Shaping a minibinder against the ATP synthase epsilon subunit

We started from a helical minibinder of 70 residues, modelled against the epsilon subunit of the F0F1 ATP synthase of Holospora.

The target sequence: MHNHSDERSFRVTLKHINQTVYSGNVFRILVPTSCGCLEISPGHCTLFQVISSGWIEVWAVEEPTSLKFLCSSGVLEVLHDQVTLNAFQLVESHQRQQVEYLLKILNLPHYEH

The starting binder: SPRLSLEELEGMSLAEVQERVEKLKREISEVLKSSDPNDPEEIQKEKIKEGDALAKELEDAMKVVRALQQ

This is the structural model for those sequences.
Amino acid sequence: MHNHSDERSFRVTLKHINQTVYSGNVFRILVPTSCGCLEISPGHCTLFQVISSGWIEVWAVEEPTSLKFLCSSGVLEVLHDQVTLNAFQLVESHQRQQVEYLLKILNLPHYEH
Amino acid sequence: SPRLSLEELEGMSLAEVQERVEKLKREISEVLKSSDPNDPEEIQKEKIKEGDALAKELEDAMKVVRALQQ
Repeated sequence: MHNHSDERSFRVTLKHINQTVYSGNVFRILVPTSCGCLEISPGHCTLFQVISSGWIEVWAVEEPTSLKFLCSSGVLEVLHDQVTLNAFQLVESHQRQQVEYLLKILNLPHYEH
Repeated sequence: SPRLSLEELEGMSLAEVQERVEKLKREISEVLKSSDPNDPEEIQKEKIKEGDALAKELEDAMKVVRALQQ
């Protein structure tokens, strides 16, 4: 196996207030912070990171294209090749109505997704 | 507990700010654990506002810790 499917990946769990919205093996995750986007990749050291409102992008092992989520503020932890992100609000980009509602609650501009 | 401004945090010792950081991490975790996506909309908005305030102070406190450790 040339290991693209076995290639370095790590477990990501994205939560909206005690509820798992996404869980899976991924090659990388991009998260919004006050200083810009932060990328987490396999082998990342232990980290506690404050997340700002914005877009999360996940390159999941089983998906041909990236998955996108809109979040409010929250926290991200990296420990032992496991990443847990817990946000006070979190919706997947294809959930158009929920995305528009969340943009209004967060007082954020429209997006083109 | 009341939110501290960046100026108030900058007036604290390293040990005090480090303890504050750990307290804020616990508070954010407790707010998240106590929240329910099925709560009434007003309750959810209140939790979002509380979470945003905690996240802002936590980020500020962590910046102060980094500055004091230089």

The binder's second helix lay across the target's Phe48, Val75, Asn86 and Phe88, and the loop after it reached the target's Ile17 and Gln19. Its third helix ran from the target's Tyr101 and Ile105 to Val50 and Phe48, hydrogen bonding to Tyr101, Ser73 and Ser34 along the way. Every structure and every shift in binding was computed, not measured. Each variant was built on the best design so far, which we'll call the parent.

1. We began with leucine in place of Lys25, valine in place of Leu32 and histidine in place of Pro37. Predicted affinity fell sharply. The original side chains had rested on the target's Phe48, on Asn86 and Phe88, and on Gln19, respectively. The variant had no reliable placement on the target, so we couldn't single out a cause.

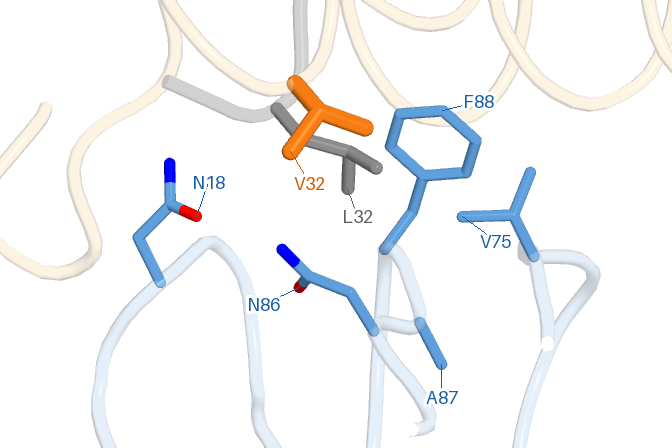
Valine in place of Leu32 near the target's Val75, Asn86 and Phe88, with the old side chain gray, the new one orange and target residues blue. Here and below, any dashes link polar atoms that lie close in one sampled model; the discussion ignores those that don't recur across predictions.

2. Next came tyrosine in place of Ala55. What happened to predicted binding was that it went down. Alanine had just grazed the target's Val50 and Ser73, and with tyrosine the docking became uncertain. Perhaps there was too little room for a ring.

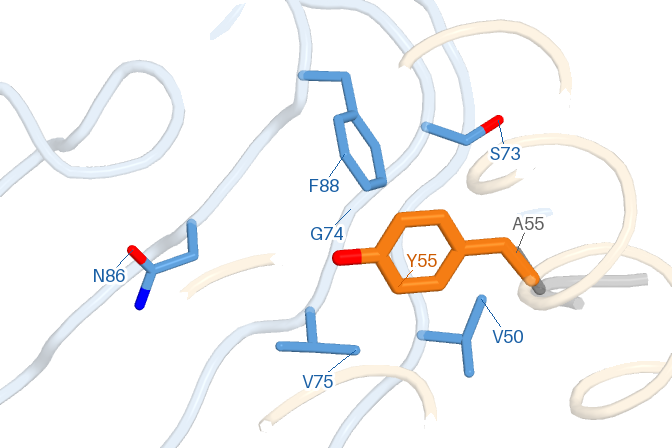
Tyrosine in place of Ala55, with the target's Val50 and Ser73.

3. With valine in place of Ile28, serine in place of Gly51 and phenylalanine in place of Met62, the binder was expected to hold the target less avidly. Ser51 and Phe62 settled against the target's Phe88 and Phe48, respectively. But the shorter Val28 lost the target's Val75, and the binder's Ile48 slipped off the target's Gln89. Those losses may have outweighed the gains.

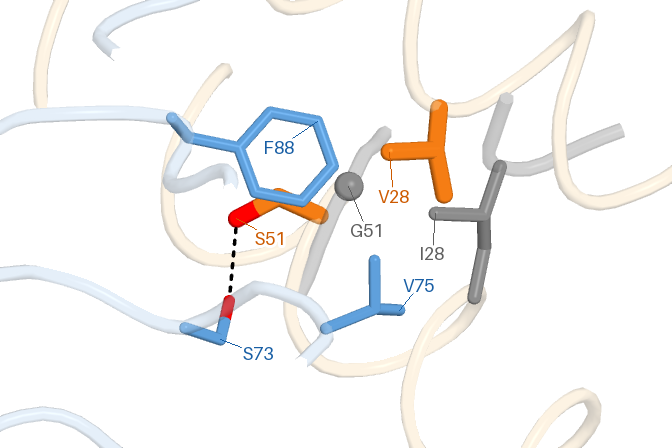
Valine in place of Ile28 and serine in place of Gly51, with the target's Ser73, Val75 and Phe88.

4. The variant with histidine in place of Lys47 and lysine in place of both Asp52 and Ala55 showed much poorer predicted binding. No convincing complex emerged. Asp52 had hydrogen bonded to the target's Ser73, which Ala55 also brushed, so two long, positive side chains may have suited that spot badly.

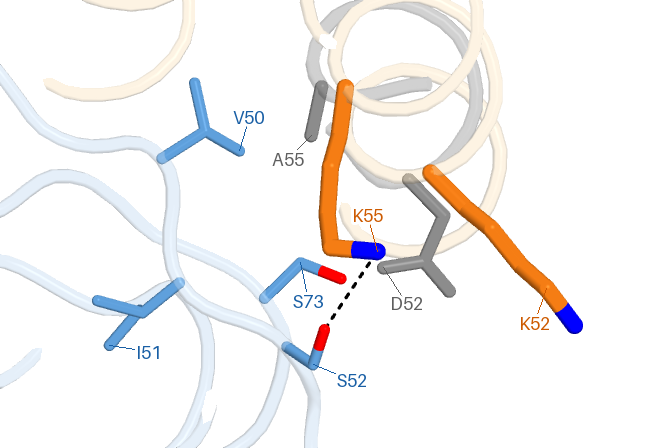
Lysine in place of Asp52 and Ala55, with the target's Val50 and Ser73.

5. Predicted affinity for the variant with isoleucine in place of Leu32 went down. Isoleucine kept the target's Asn86 and Phe88 and even added Ile17, so the contacts didn't explain the drop. Branching next to the backbone may have fitted this helical position less well.

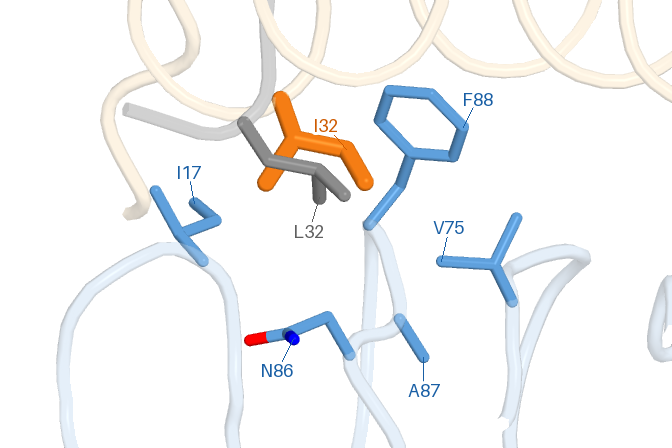
Isoleucine in place of Leu32, with the target's Ile17, Asn86 and Phe88.

6. What happened with asparagine in place of Lys25, glutamine in place of Leu32 and valine in place of Pro37? Computed binding dropped steeply, and the binder's position could not be trusted. A polar amide may have been a poor substitute for leucine against the target's Phe88, though the other edits could have contributed.

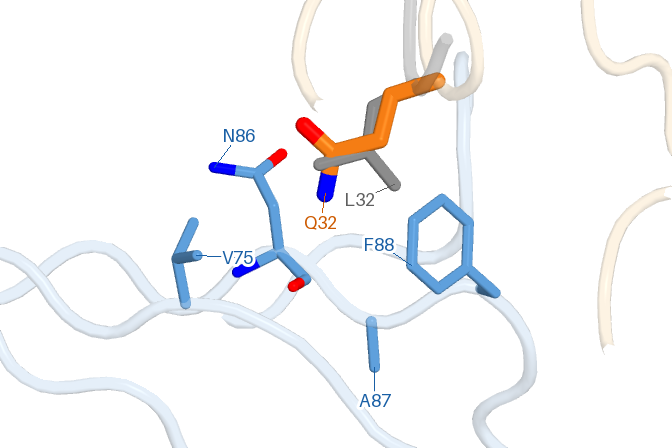
Glutamine in place of Leu32, with the target's Val75, Asn86 and Phe88.

7. With tyrosine in place of Ser35, the binder was predicted to bind less avidly. Tyrosine stayed on the target's Ile17 and added a hydrogen bond to its Gln89. Nothing in those contacts accounted for the decline.

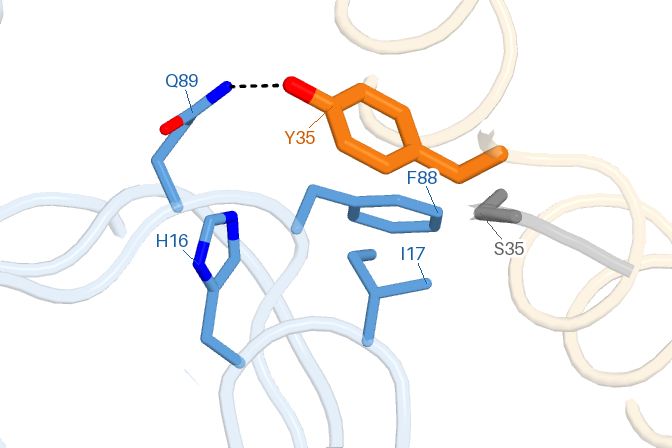
Tyrosine in place of Ser35, with the target's Ile17 and Gln89.

8. The variant with phenylalanine in place of Leu32 showed far better predicted binding. The ring kept the target's Asn86 and Phe88 and spread onto its Ala87 and Ile17. A broad, flat, hydrophobic side chain probably covered this stretch of strand more fully than leucine or isoleucine had. This became the parent.

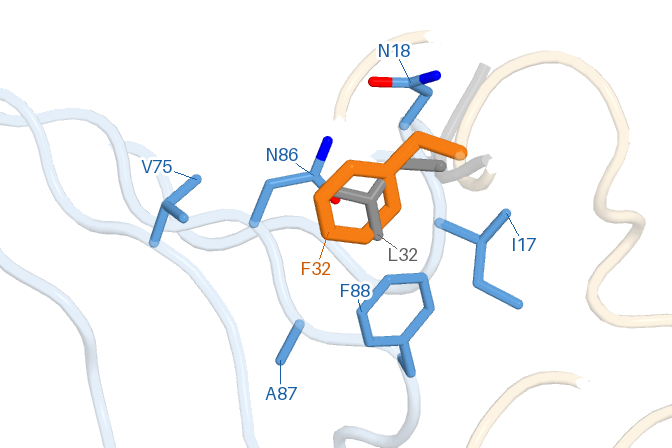
Phenylalanine in place of Leu32, with the target's Ile17, Asn86, Ala87 and Phe88.

9. Predicted affinity with leucine in place of Ile48 went up. Isoleucine had leaned on the target's Gln89, whereas leucine lightly touched Ser72, Ser73, Phe88, Gln89 and Leu106. Such faint contacts offered little explanation, although leucine generally sits more comfortably in a helix. Leu48 was carried forward.

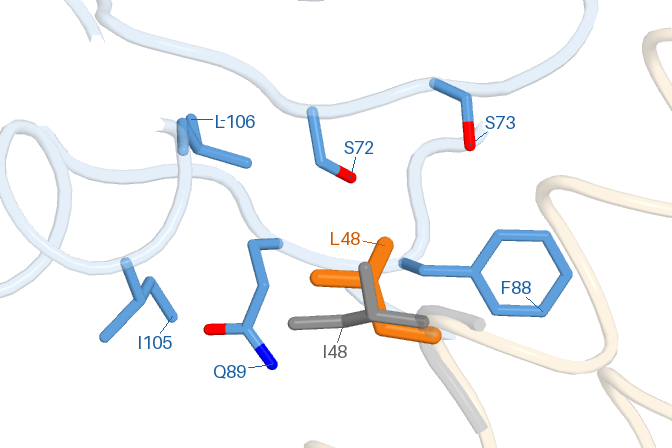
Leucine in place of Ile48, with the target's Ser73, Phe88, Gln89 and Leu106.

10. Then came leucine in place of Phe32, asparagine in place of Asp36 and proline in place of Met62. What happened to modelled binding was that it fell drastically. Leu32 traded the target's Ile17 for Val75 and a backbone hydrogen bond to Asn18, while Asn36 changed little. The binder's residues 58 and 62 both let go of the target's Phe48. Removing the ring probably hurt, and proline may have disrupted the third helix. The parent stood.

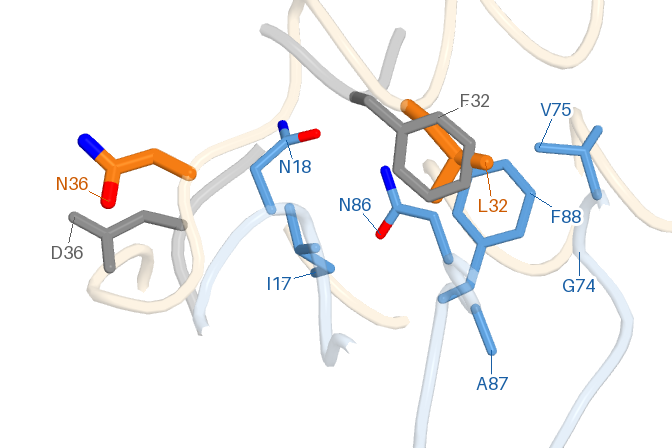
Leucine in place of Phe32 and asparagine in place of Asp36, with the target's Ile17, Asn18 and Phe88.

11. With aspartate in place of Glu57, the binder was expected to bind much as before. Neither side chain made lasting contact with the target, and the charge was conserved. We kept Glu57.

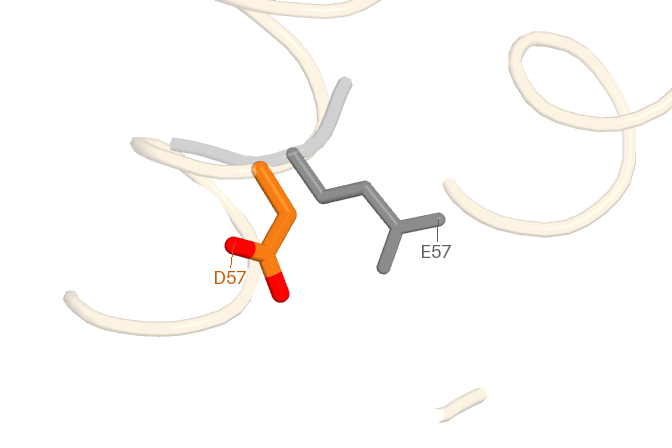
Aspartate in place of Glu57, with no target residue near enough to draw.

12. The variant with only lysine in place of Asp52 showed poorer computed binding. The hydrogen bond to the target's Ser73 faded to a glancing touch, although the binder's Leu48 closed up on the target's Gln89. A short carboxylate apparently suited the serine hydroxyl better, which may partly explain variant 4. Asp52 stayed.

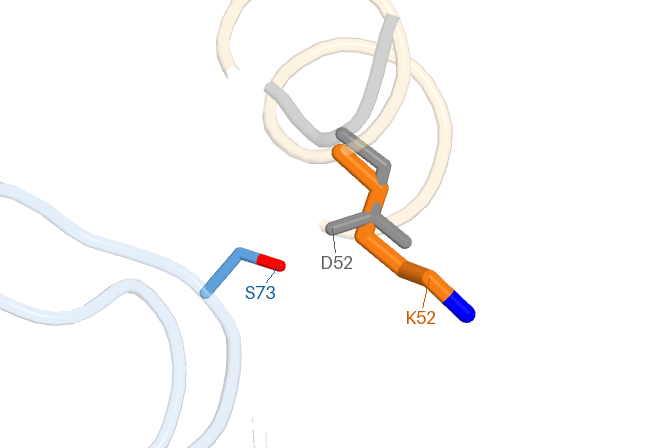
Lysine in place of Asp52, with the target's Ser73.

13. Predicted affinity for the variant with glycine in place of Lys47 stayed about level. Both residues only skimmed the target's Phe88. The binder's Glu41 lost its hydrogen bond to the target's Tyr101, without evident cost. The edit was not retained.

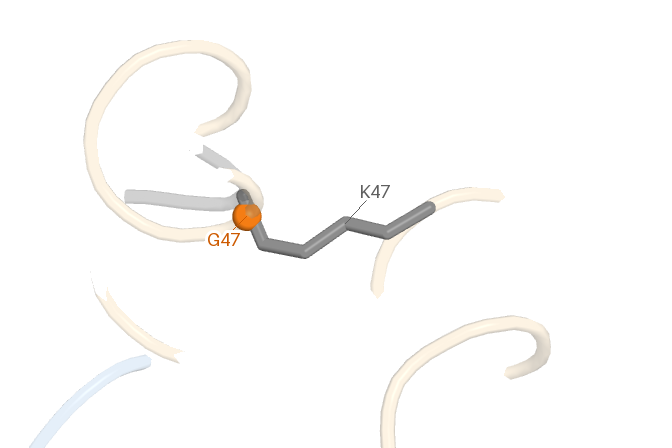
Glycine in place of Lys47, with no target residue in drawing range.

14. What happened to predicted binding with valine in place of Pro37, aspartate in place of Glu59 and histidine in place of Lys63 was that it rose. Val37 kept the target's His16 and Gln19, gave up Ile17 and made a backbone hydrogen bond to Asn18, plausibly because valine has the backbone NH that proline lacks. Asp59 preserved the links to the target's Ser34 and Val50, and His63 brushed Ser34 and Cys35. Elsewhere, the binder's Asp36 bonded to the target's Asn18 and Ile28 regained Phe88, while Phe32 and Glu41 stopped resting on the target's Ile17 and Tyr101, respectively. All three edits passed into the new parent, with no individual credit.

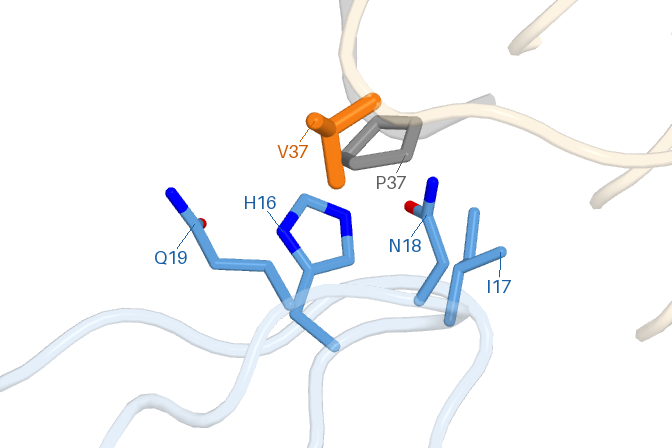
Valine in place of Pro37, with the target's His16, Ile17, Asn18 and Gln19.

15. With lysine back in place of His63, the binder was expected to bind about as avidly, despite a new hydrogen bond to the target's Ser34. So the preceding gain probably came from Val37, Asp59 or both. His63 remained.

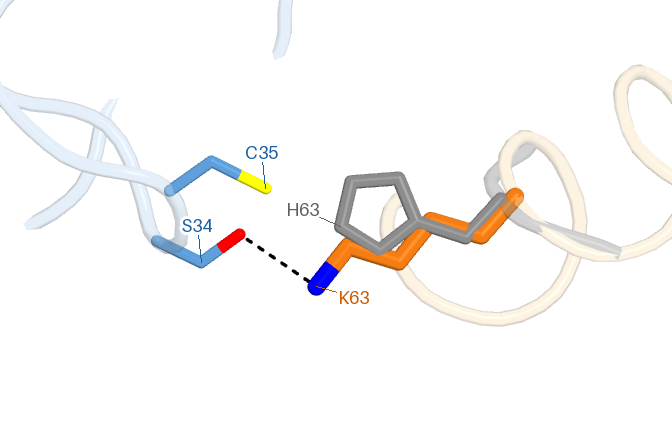
Lysine in place of His63, with the target's Ser34 and Cys35.

16. The variant with methionine in place of Lys45 showed essentially unchanged predicted binding. Lysine had by now only grazed the target's Tyr101. Methionine lay against the target's Ile105, and the binder's Glu41 settled back onto Tyr101, but this extra packing seemed to add little. The parent was kept.

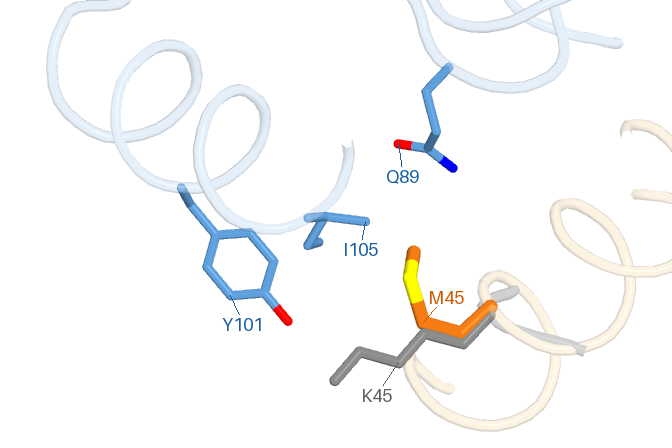
Methionine in place of Lys45, with the target's Tyr101 and Ile105.

17. Predicted affinity with valine in place of Phe32 fell a long way. Valine still reached the target's Phe88 but lost Asn86 and Ala87. The binder's Ile28 also left the target's Phe88, and its Gln44 lost a hydrogen bond to the target's Gln89. A small side chain here apparently loosened the surrounding interface, which may have contributed in variant 1 too.

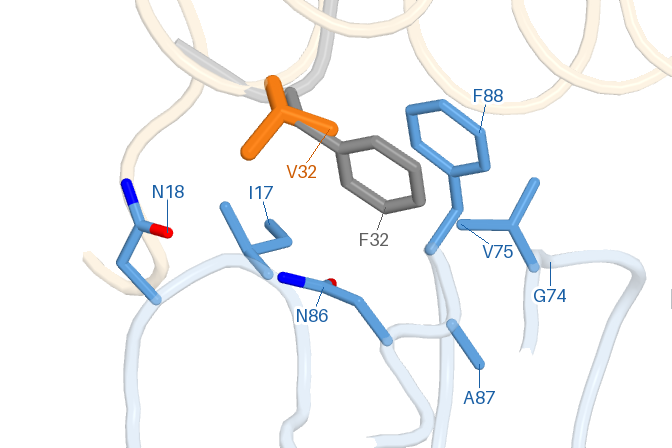
Valine in place of Phe32, with the target's Asn86, Ala87 and Phe88.

The best design was therefore variant 14, carrying Phe32, Val37, Leu48, Asp59 and His63. It was confidently placed on the target and predicted to bind far better than the start.

Its sequence: SPRLSLEELEGMSLAEVQERVEKLKREISEVFKSSDVNDPEEIQKEKLKEGDALAKELDDAMHVVRALQQ

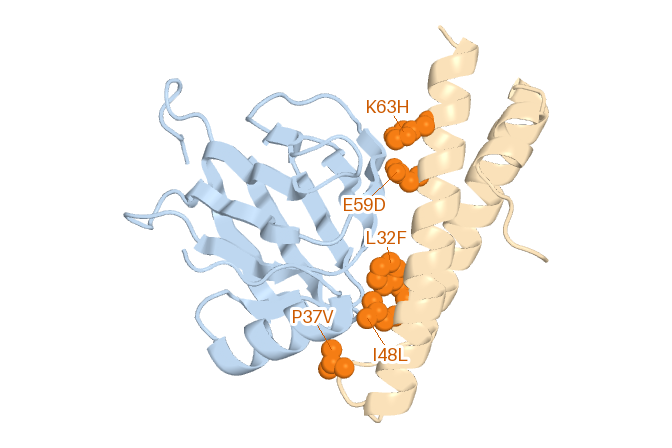
The final complex, with the target pale blue, the binder pale orange and the side chains that differ from the start as orange spheres.

So what did this target want? Above all, the predictions favored a large aromatic side chain at binder position 32, covering the target's Asn86, Ala87 and Phe88, with hydrophobic Ile28 and Val31 alongside. They favored leucine at 48 near the target's Gln89, and aspartate at 52 for the target's Ser73. In combination, they favored valine at 37, its backbone bonded to the target's Asn18, and aspartate at 59 facing the target's Ser34. The binder's Lys25, Leu58 and Met62 covered the target's Phe48, though none was tested alone. Binder positions 45, 47, 57 and 63 tolerated the replacements tried.

The predictions argued against valine or isoleucine at binder position 32, tyrosine at 35 or 55, lysine at 52 and, less certainly, glutamine at 32 or proline at 62. An added contact was not, by itself, enough to raise predicted affinity.